# Side-chain swaps in a minibinder against a HigA antitoxin

The surface this binder covers combines two helical stretches with neighbouring loops, including the target's N-terminal segment. It belongs to a HigA family addiction module antitoxin from Piscirickettsia salmonis.

Target sequence: MSRMHNPPHPGLLLAEMCDGIKEEQGLSRNAIAKHLKVTPGALSNVINGKASVTATMAIKLSKAFSVSAETWLRMQEAFDLWQAEKACKREKIEPLFKPSV

Starting 87-residue binder: MLKFLLKFYLKHLKVFKNKTYEEIQKQMGDGFMSKEDREEILKIAEKLEEIEKSGNYSEEKVEKVLDELEEFYVYIFTFYLNILQKQ

Here is the predicted structure of the unmutated complex.
Amino acid sequence: MSRMHNPPHPGLLLAEMCDGIKEEQGLSRNAIAKHLKVTPGALSNVINGKASVTATMAIKLSKAFSVSAETWLRMQEAFDLWQAEKACKREKIEPLFKPSV
Amino acid sequence: MLKFLLKFYLKHLKVFKNKTYEEIQKQMGDGFMSKEDREEILKIAEKLEEIEKSGNYSEEKVEKVLDELEEFYVYIFTFYLNILQKQ
Repeated sequence: MSRMHNPPHPGLLLAEMCDGIKEEQGLSRNAIAKHLKVTPGALSNVINGKASVTATMAIKLSKAFSVSAETWLRMQEAFDLWQAEKACKREKIEPLFKPSV
Repeated sequence: MLKFLLKFYLKHLKVFKNKTYEEIQKQMGDGFMSKEDREEILKIAEKLEEIEKSGNYSEEKVEKVLDELEEFYVYIFTFYLNILQKQ
């Protein structure tokens, strides 16, 4: 699968899921953070795109939601690669080759 | 929780389903997805709609279809967000 154009931060999916849980069960984001065993600040930072989904967070999310840890990490990877590719677009890096010794 | 997940993903899929391949390319740009990927996503959407319509929910059945959808989550969600708002 080709690299996606301008993929969203995975925190936007997390925000949508949290909103859906609030509508269905009445749980606040703070209650969801407690269920995940993370601080409300940690949850908020991921939702707002200020923090990455780490492997630890991906495991916790996978236990609470029906989205595998691997999928959370693939979404984060896609976002990070897009941002890095934009930032490095003008950098000219040639392939390396081993010098003769 | 199964009904929530079904409704959650069907919400995103319905927005996607209402657009032709050409409209998706216009919205997202060339190379966003292949025609074949769009057709596969639509087949998965039909499976989820059949589960909802039948009322024959099971964790195994829903999880199997969601596993098929996992490959495409980023595309479906990205498209949904672009329809509602720019990132």

All structures and outcomes here are computed, and none comes from an experiment. Each mutant is compared with the parent, meaning the best design so far. Swaps always refer to the binder.

## Y73N

Problem: What happens when a tyrosine in helix 4 becomes asparagine?

Solution: Y73N greatly increases predicted affinity and becomes the parent. The tyrosine lies against target V67 and T71, whereas asparagine touches only T71. Binder F77 takes up the contact with V67, and the backbone of binder M28 gains a hydrogen bond to target H5. Removing the bulky ring may let the binder settle more comfortably.

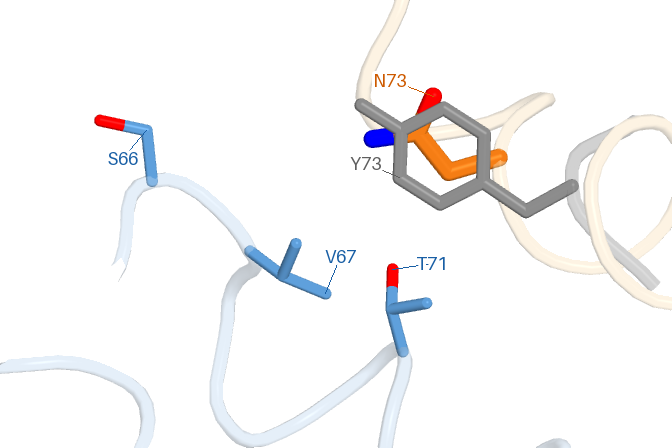
Y73N near target S66, V67 and T71, with the old side chain gray, the new one orange and target residues blue. Here and below, any dashes link polar atoms that lie close in one sampled model; the text counts only contacts that most of the models share.

## M28K

Problem: Can lysine stand in for this methionine in helix 2?

Solution: M28K is predicted to be harmful. The backbone hydrogen bond to target H5 disappears, as does one from binder N82 to target N6. The charged side chain may unsettle the fit along the target's N-terminal loop.

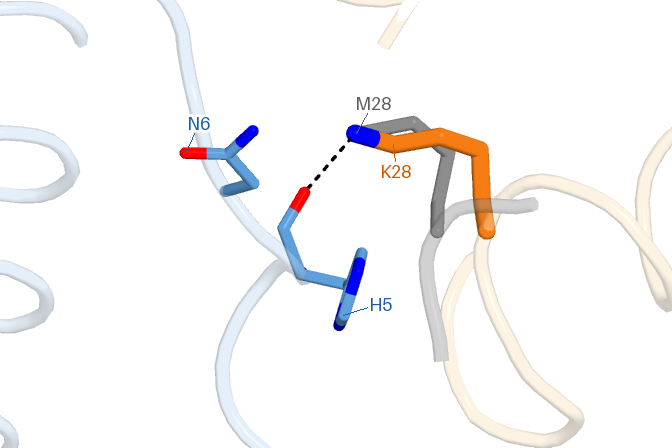
M28K beside target H5 and N6.

## F8Y

Problem: How does a hydroxyl on this helix 1 ring affect the design?

Solution: Predicted affinity decreases sharply with F8Y. Phenylalanine rests on target L13, E16 and M17. Tyrosine adds a hydrogen bond to E16 but leaves L13, suggesting that the polar bond is a poor trade for hydrophobic packing.

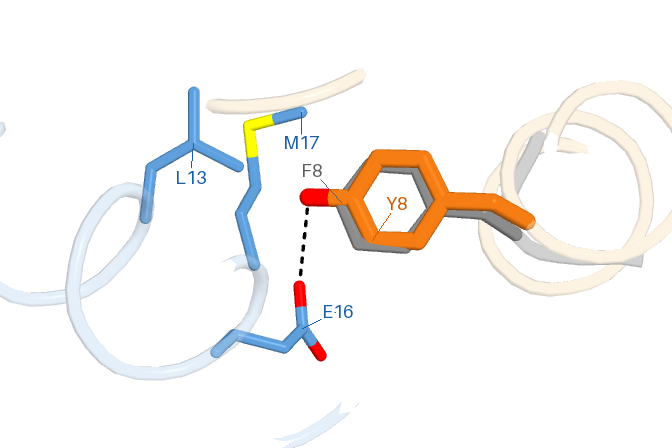
F8Y with target L13, E16 and M17.

## F8W

Problem: What about tryptophan at the same position?

Solution: F8W is predicted to be harmless, and the parent stays. The larger ring keeps target L13, E16 and M17 and also reaches V67. There appears to be room for it, though the extra reach brings no net gain.

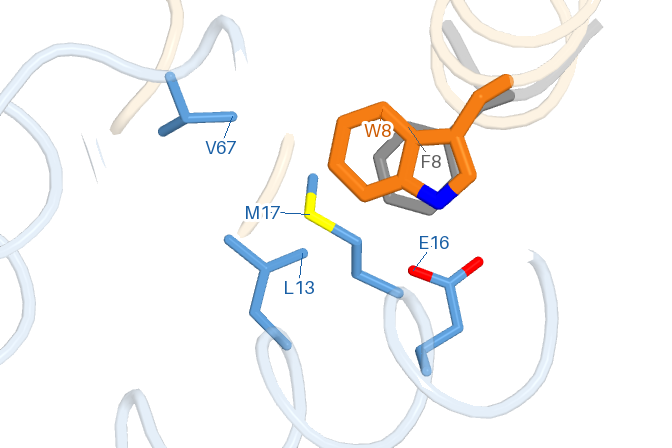
F8W among target L13, E16, M17 and V67.

## K7Q

Problem: Does the charge on this helix 1 lysine matter?

Solution: K7Q leaves predicted affinity about the same and is not kept. Lysine only grazes target E24, and glutamine has no lasting contact, so there is probably little to lose.

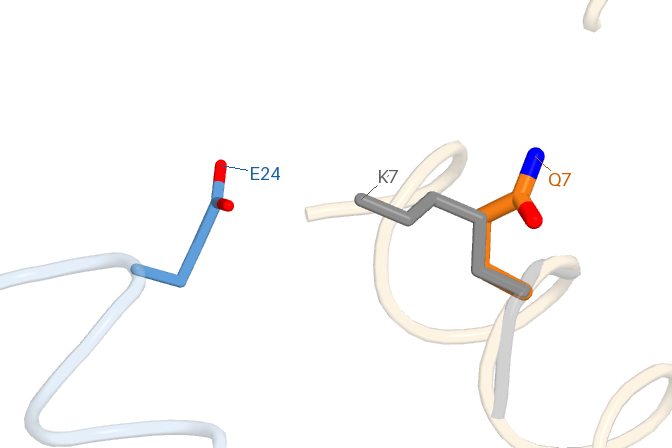
K7Q near target E24.

## L81E

Problem: What does glutamate do in place of this helix 4 leucine?

Solution: Predicted affinity decreases with L81E. Leucine sits against target P8, L12 and L13. Glutamate loses L13 and brings a negative charge close to target E16. Both poorer packing and repulsion probably contribute.

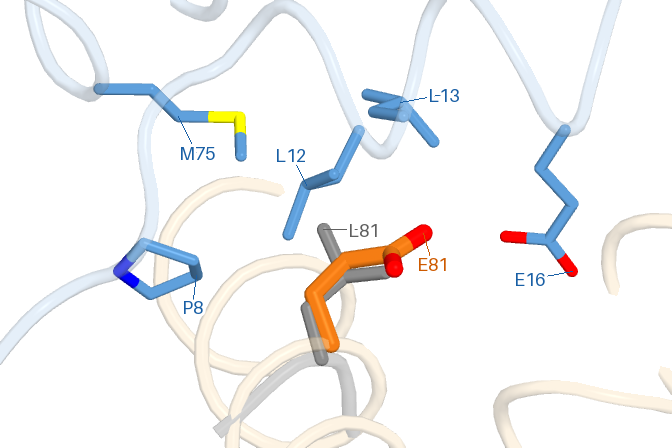
L81E with target P8, L12, L13, E16 and M75.

## M1R and M28Y

Problem: How do an N-terminal arginine and a tyrosine in helix 2 fare together?

Solution: M1R with M28Y is predicted to be very harmful. Arginine gives up methionine's faint contact with target Q25, and Y28 loses the backbone hydrogen bond to target H5. That loss echoes M28K, but the two swaps cannot be judged separately here.

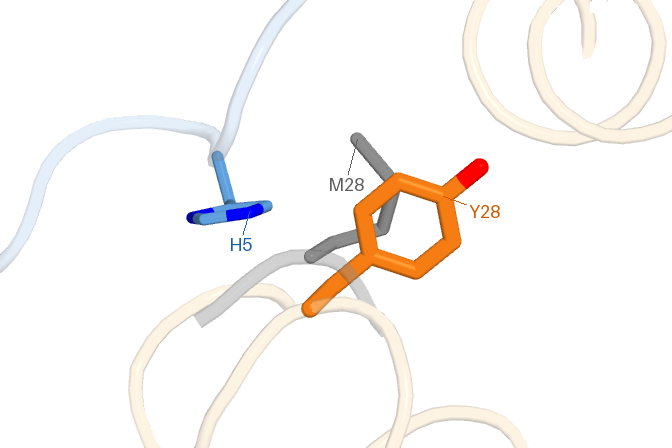
M28Y beside target H5.

## N73Q

Problem: What follows from lengthening this helix 4 amide by one carbon?

Solution: N73Q makes little difference to predicted affinity, so asparagine stays. Glutamine still touches target T71 and adds hydrogen bonds to S66, S68 and T71. However, binder E70 loses its own bonds to S68 and T71, so the gains and losses may cancel.

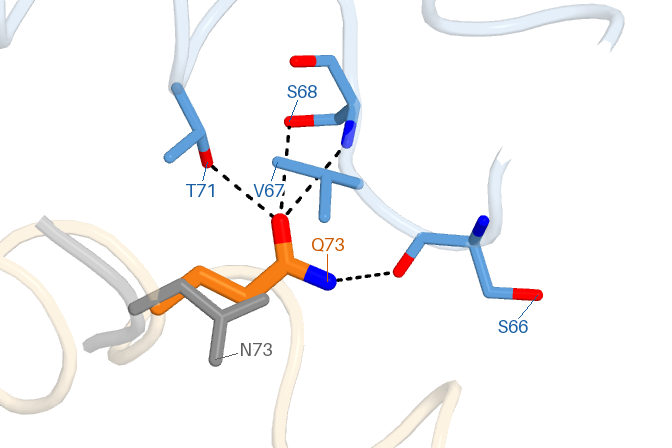
N73Q with target S66, V67, S68 and T71.

## T78F

Problem: How does an aromatic ring compare with this helix 4 threonine?

Solution: T78F is predicted to be harmful. Threonine touches target M4 and P7, and phenylalanine extends this to P8, M75 and A78. Yet binder M28 loses its bond to target H5, and binder Y75 leaves M4. The ring may wedge the target's N-terminal loop away.

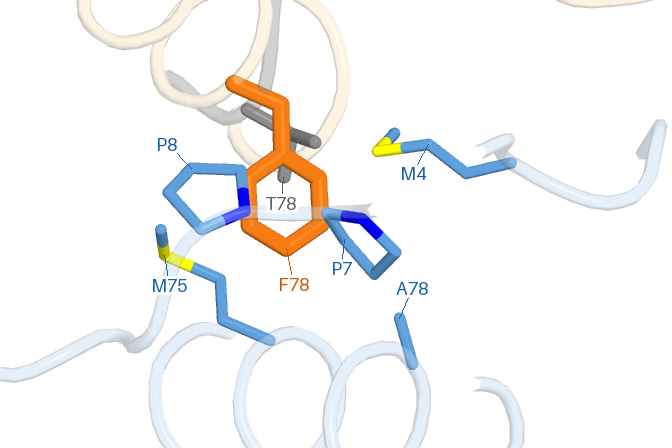
T78F among target M4, P7, P8, M75 and A78.

## G31Y and V74W

Problem: What comes of placing aromatics in a loop and in helix 4?

Solution: Together, G31Y and V74W decrease predicted affinity. Y31 loses glycine's slight contact with target R3. W74 keeps target R74 and M75 but exchanges M4 for A78, and binder Y75 also leaves M4. A looser hold on the target's N-terminus is plausible, although either swap could be responsible.

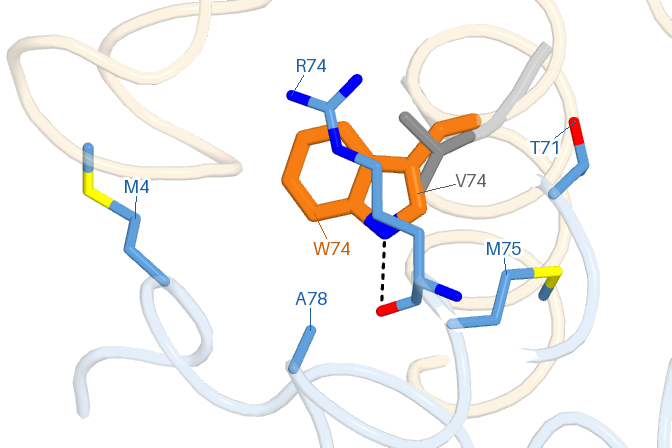
V74W with target M4, T71, R74, M75 and A78.

## F77L and N82F

Problem: What if helix 4 loses one phenylalanine and gains another?

Solution: The pair F77L and N82F is predicted to be harmful. Leucine retains target L13, V67 and M75 but no longer reaches T71. F82 lies against target H5 and N6 and cannot make asparagine's hydrogen bonds to their backbone. Either loss could explain the result.

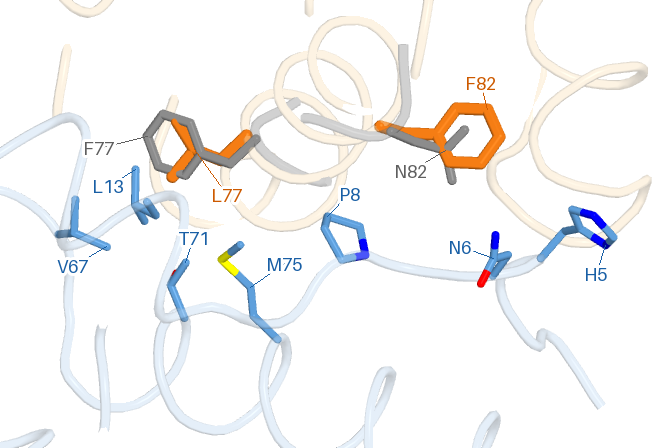
F77L and N82F with target H5, N6, P8, L13, V67, T71 and M75.

## Y80N

Problem: How does asparagine do in place of Y80 in helix 4?

Solution: Y80N decreases predicted affinity. Tyrosine merely brushes target E16, and asparagine makes no steady contact, which hardly explains the drop. Binder F77 also loses target T71, so the ring may support its neighbours.

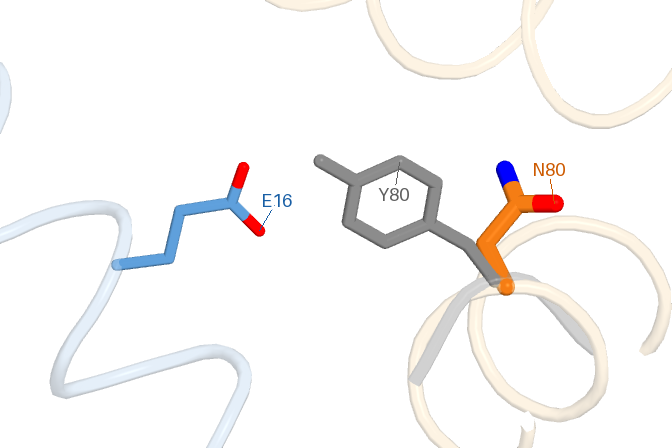
Y80N near target E16.

## F77R

Problem: Can arginine take the place of this helix 4 ring?

Solution: F77R is predicted to be strongly harmful. Arginine keeps target L13 and M75 but loses V67 and T71. It probably fills this largely hydrophobic site poorly while burying an unpaired charge.

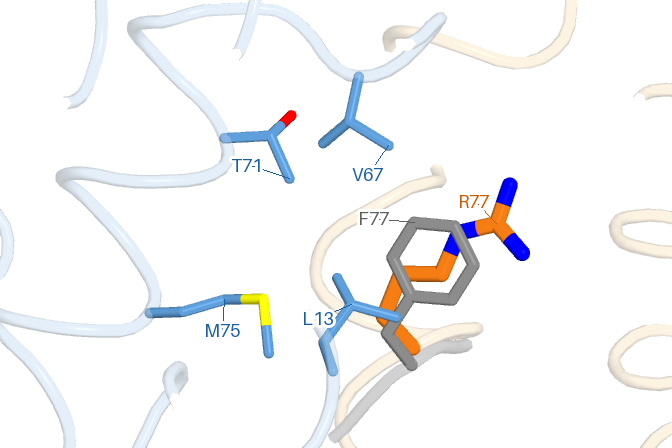
F77R among target L13, V67, T71 and M75.

## L5S and L81F

Problem: What happens when leucines in helices 1 and 4 become serine and phenylalanine?

Solution: L5S with L81F is predicted to be harmless overall and is not carried forward. Serine replaces packing against target S66 with a hydrogen bond. F81 keeps target P8, L12 and L13 and adds E16, while binder M28 loses its bond to target H5. Opposing effects could be hidden in the pair.

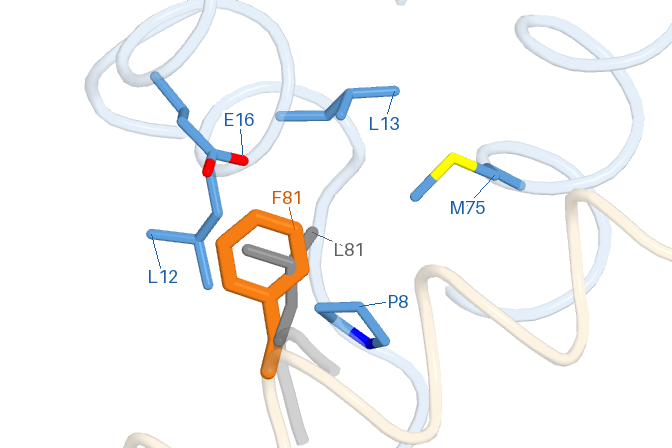
L81F with target P8, L12, L13, E16 and M75.

## T78S

Problem: What does removing this threonine's methyl group do in helix 4?

Solution: T78S is predicted to be helpful and joins Y73N in the parent. Serine keeps target M4 and shifts from P7 to P8. Binder M28 now rests on M4 as Y75 leaves it, and binder F4 reaches target M17. Together with T78F, this suggests a tight spot that suits a small side chain.

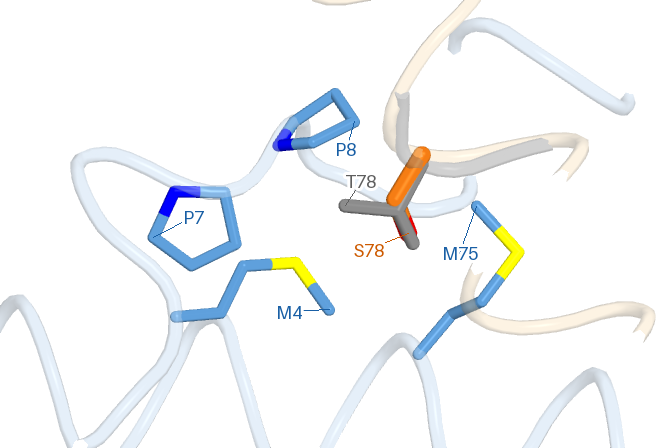
T78S with target M4, P7, P8 and M75.

## L84K

Problem: What is the effect of lysine near the end of helix 4?

Solution: Predicted affinity is essentially unchanged by L84K, and the parent stays. Neither leucine nor lysine holds a contact with the target in these models, which fits the neutral result.

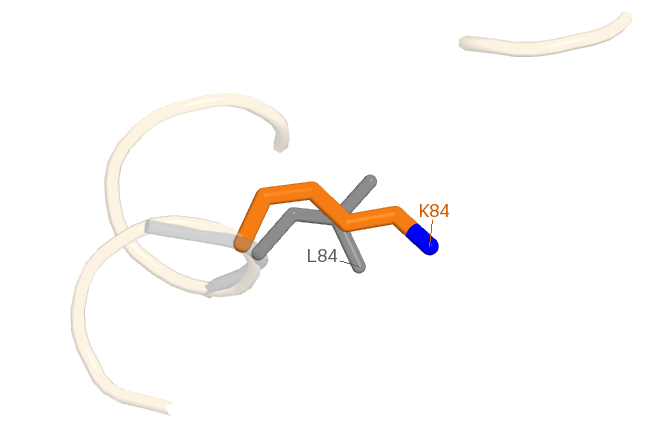
L84K, with no target residue close enough to draw.

## T20S

Problem: Does trimming this loop threonine matter?

Solution: T20S is predicted to be harmless and is not kept. The swap is conservative, and neither residue engages the target.

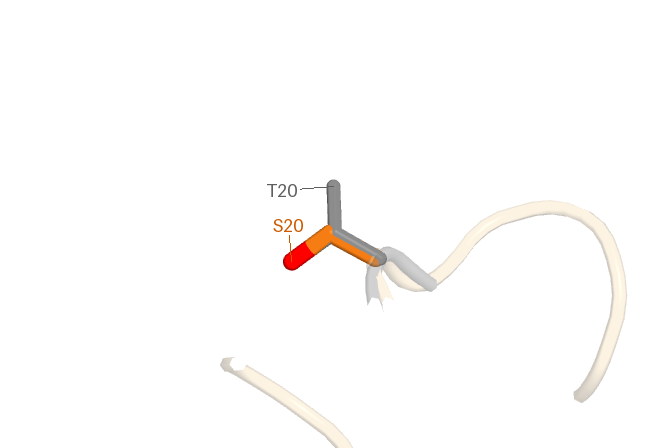
T20S, with no target residue near enough to show.

## M28Y and F77V

Problem: How does tyrosine in helix 2 combine with valine in helix 4?

Solution: Predicted affinity decreases greatly with M28Y and F77V. Y28 still touches target M4 but loses the backbone bond to H5. The short valine keeps target L13 and M75 without reaching V67 or T71. Both losses recall earlier harmful mutants, though their shares here are unknown.

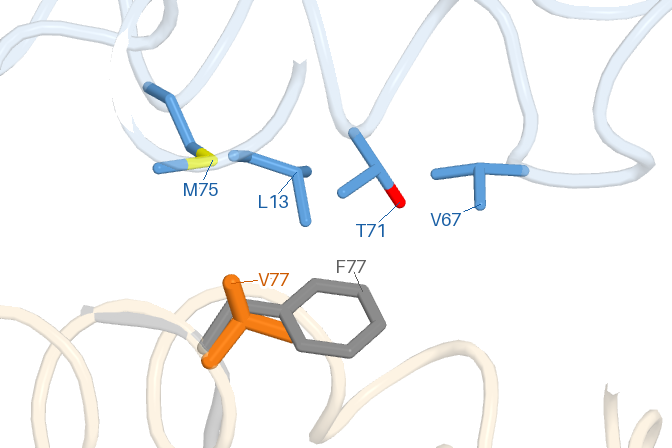
F77V among target L13, V67, T71 and M75.

## M33P and L84K

Problem: What happens when a loop proline accompanies the helix 4 lysine?

Solution: M33P with L84K increases predicted affinity, and both swaps are kept. Position 33 has no steady target contact before or after, but neighbouring F32 gains target S2 and R3. K84 now forms a salt bridge with target E16. Since L84K alone is neutral on the same parent, the gain seems to need proline, perhaps to stiffen the loop. Whether it also needs lysine is untested.

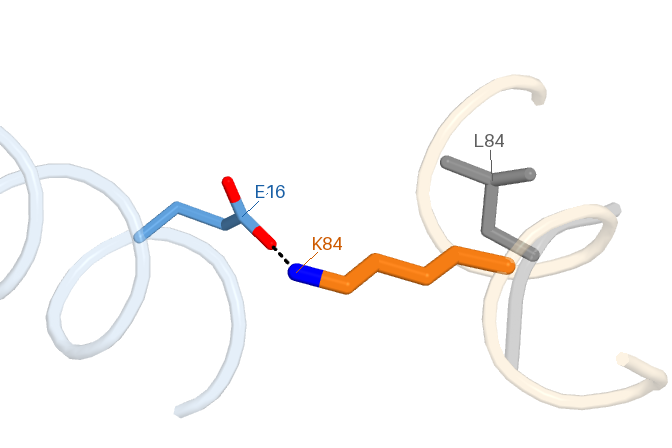
L84K beside target E16.

## The resulting design

The best design carries M33P, Y73N, T78S and L84K. Its predicted affinity is far higher than that of the start, and its interface is modelled with confidence.

Final sequence: MLKFLLKFYLKHLKVFKNKTYEEIQKQMGDGFPSKEDREEILKIAEKLEEIEKSGNYSEEKVEKVLDELEEFNVYIFSFYLNIKQKQ

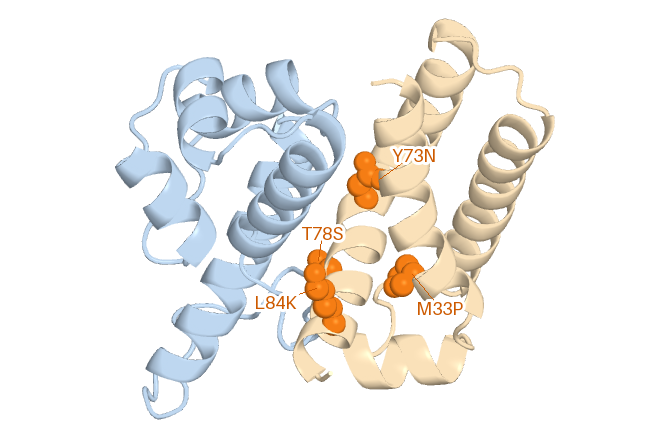
The final complex, with the target pale blue, the binder pale orange and the side chains that differ from the start as orange spheres.

## What this target wants from a binder

The predictions favor a hydrophobic centre, with binder F8, F77 and L81 covering target P8, L12, L13, M17, V67 and M75. Position 8 takes phenylalanine or tryptophan, position 77 does best with phenylalanine, and position 81 suits a nonpolar side chain. Binder F4 and V74 extend this packing.

Beside that centre, the models prefer an amide at 73, next to target T71, and a small serine at 78. The target's N-terminal loop is held by binder M28, F32 and N82, with hydrogen bonds to the backbone of H5 and N6. Binder K11 and K84 pair with target E16, and the lysine at 84 is favored in company with proline at 33.

The predictions argue against charge at 28, 77 or 81, tyrosine at 8, bulky rings at 73 or 78, and replacing Y80 with asparagine. Added contacts are no guarantee of a gain, especially when they displace existing ones.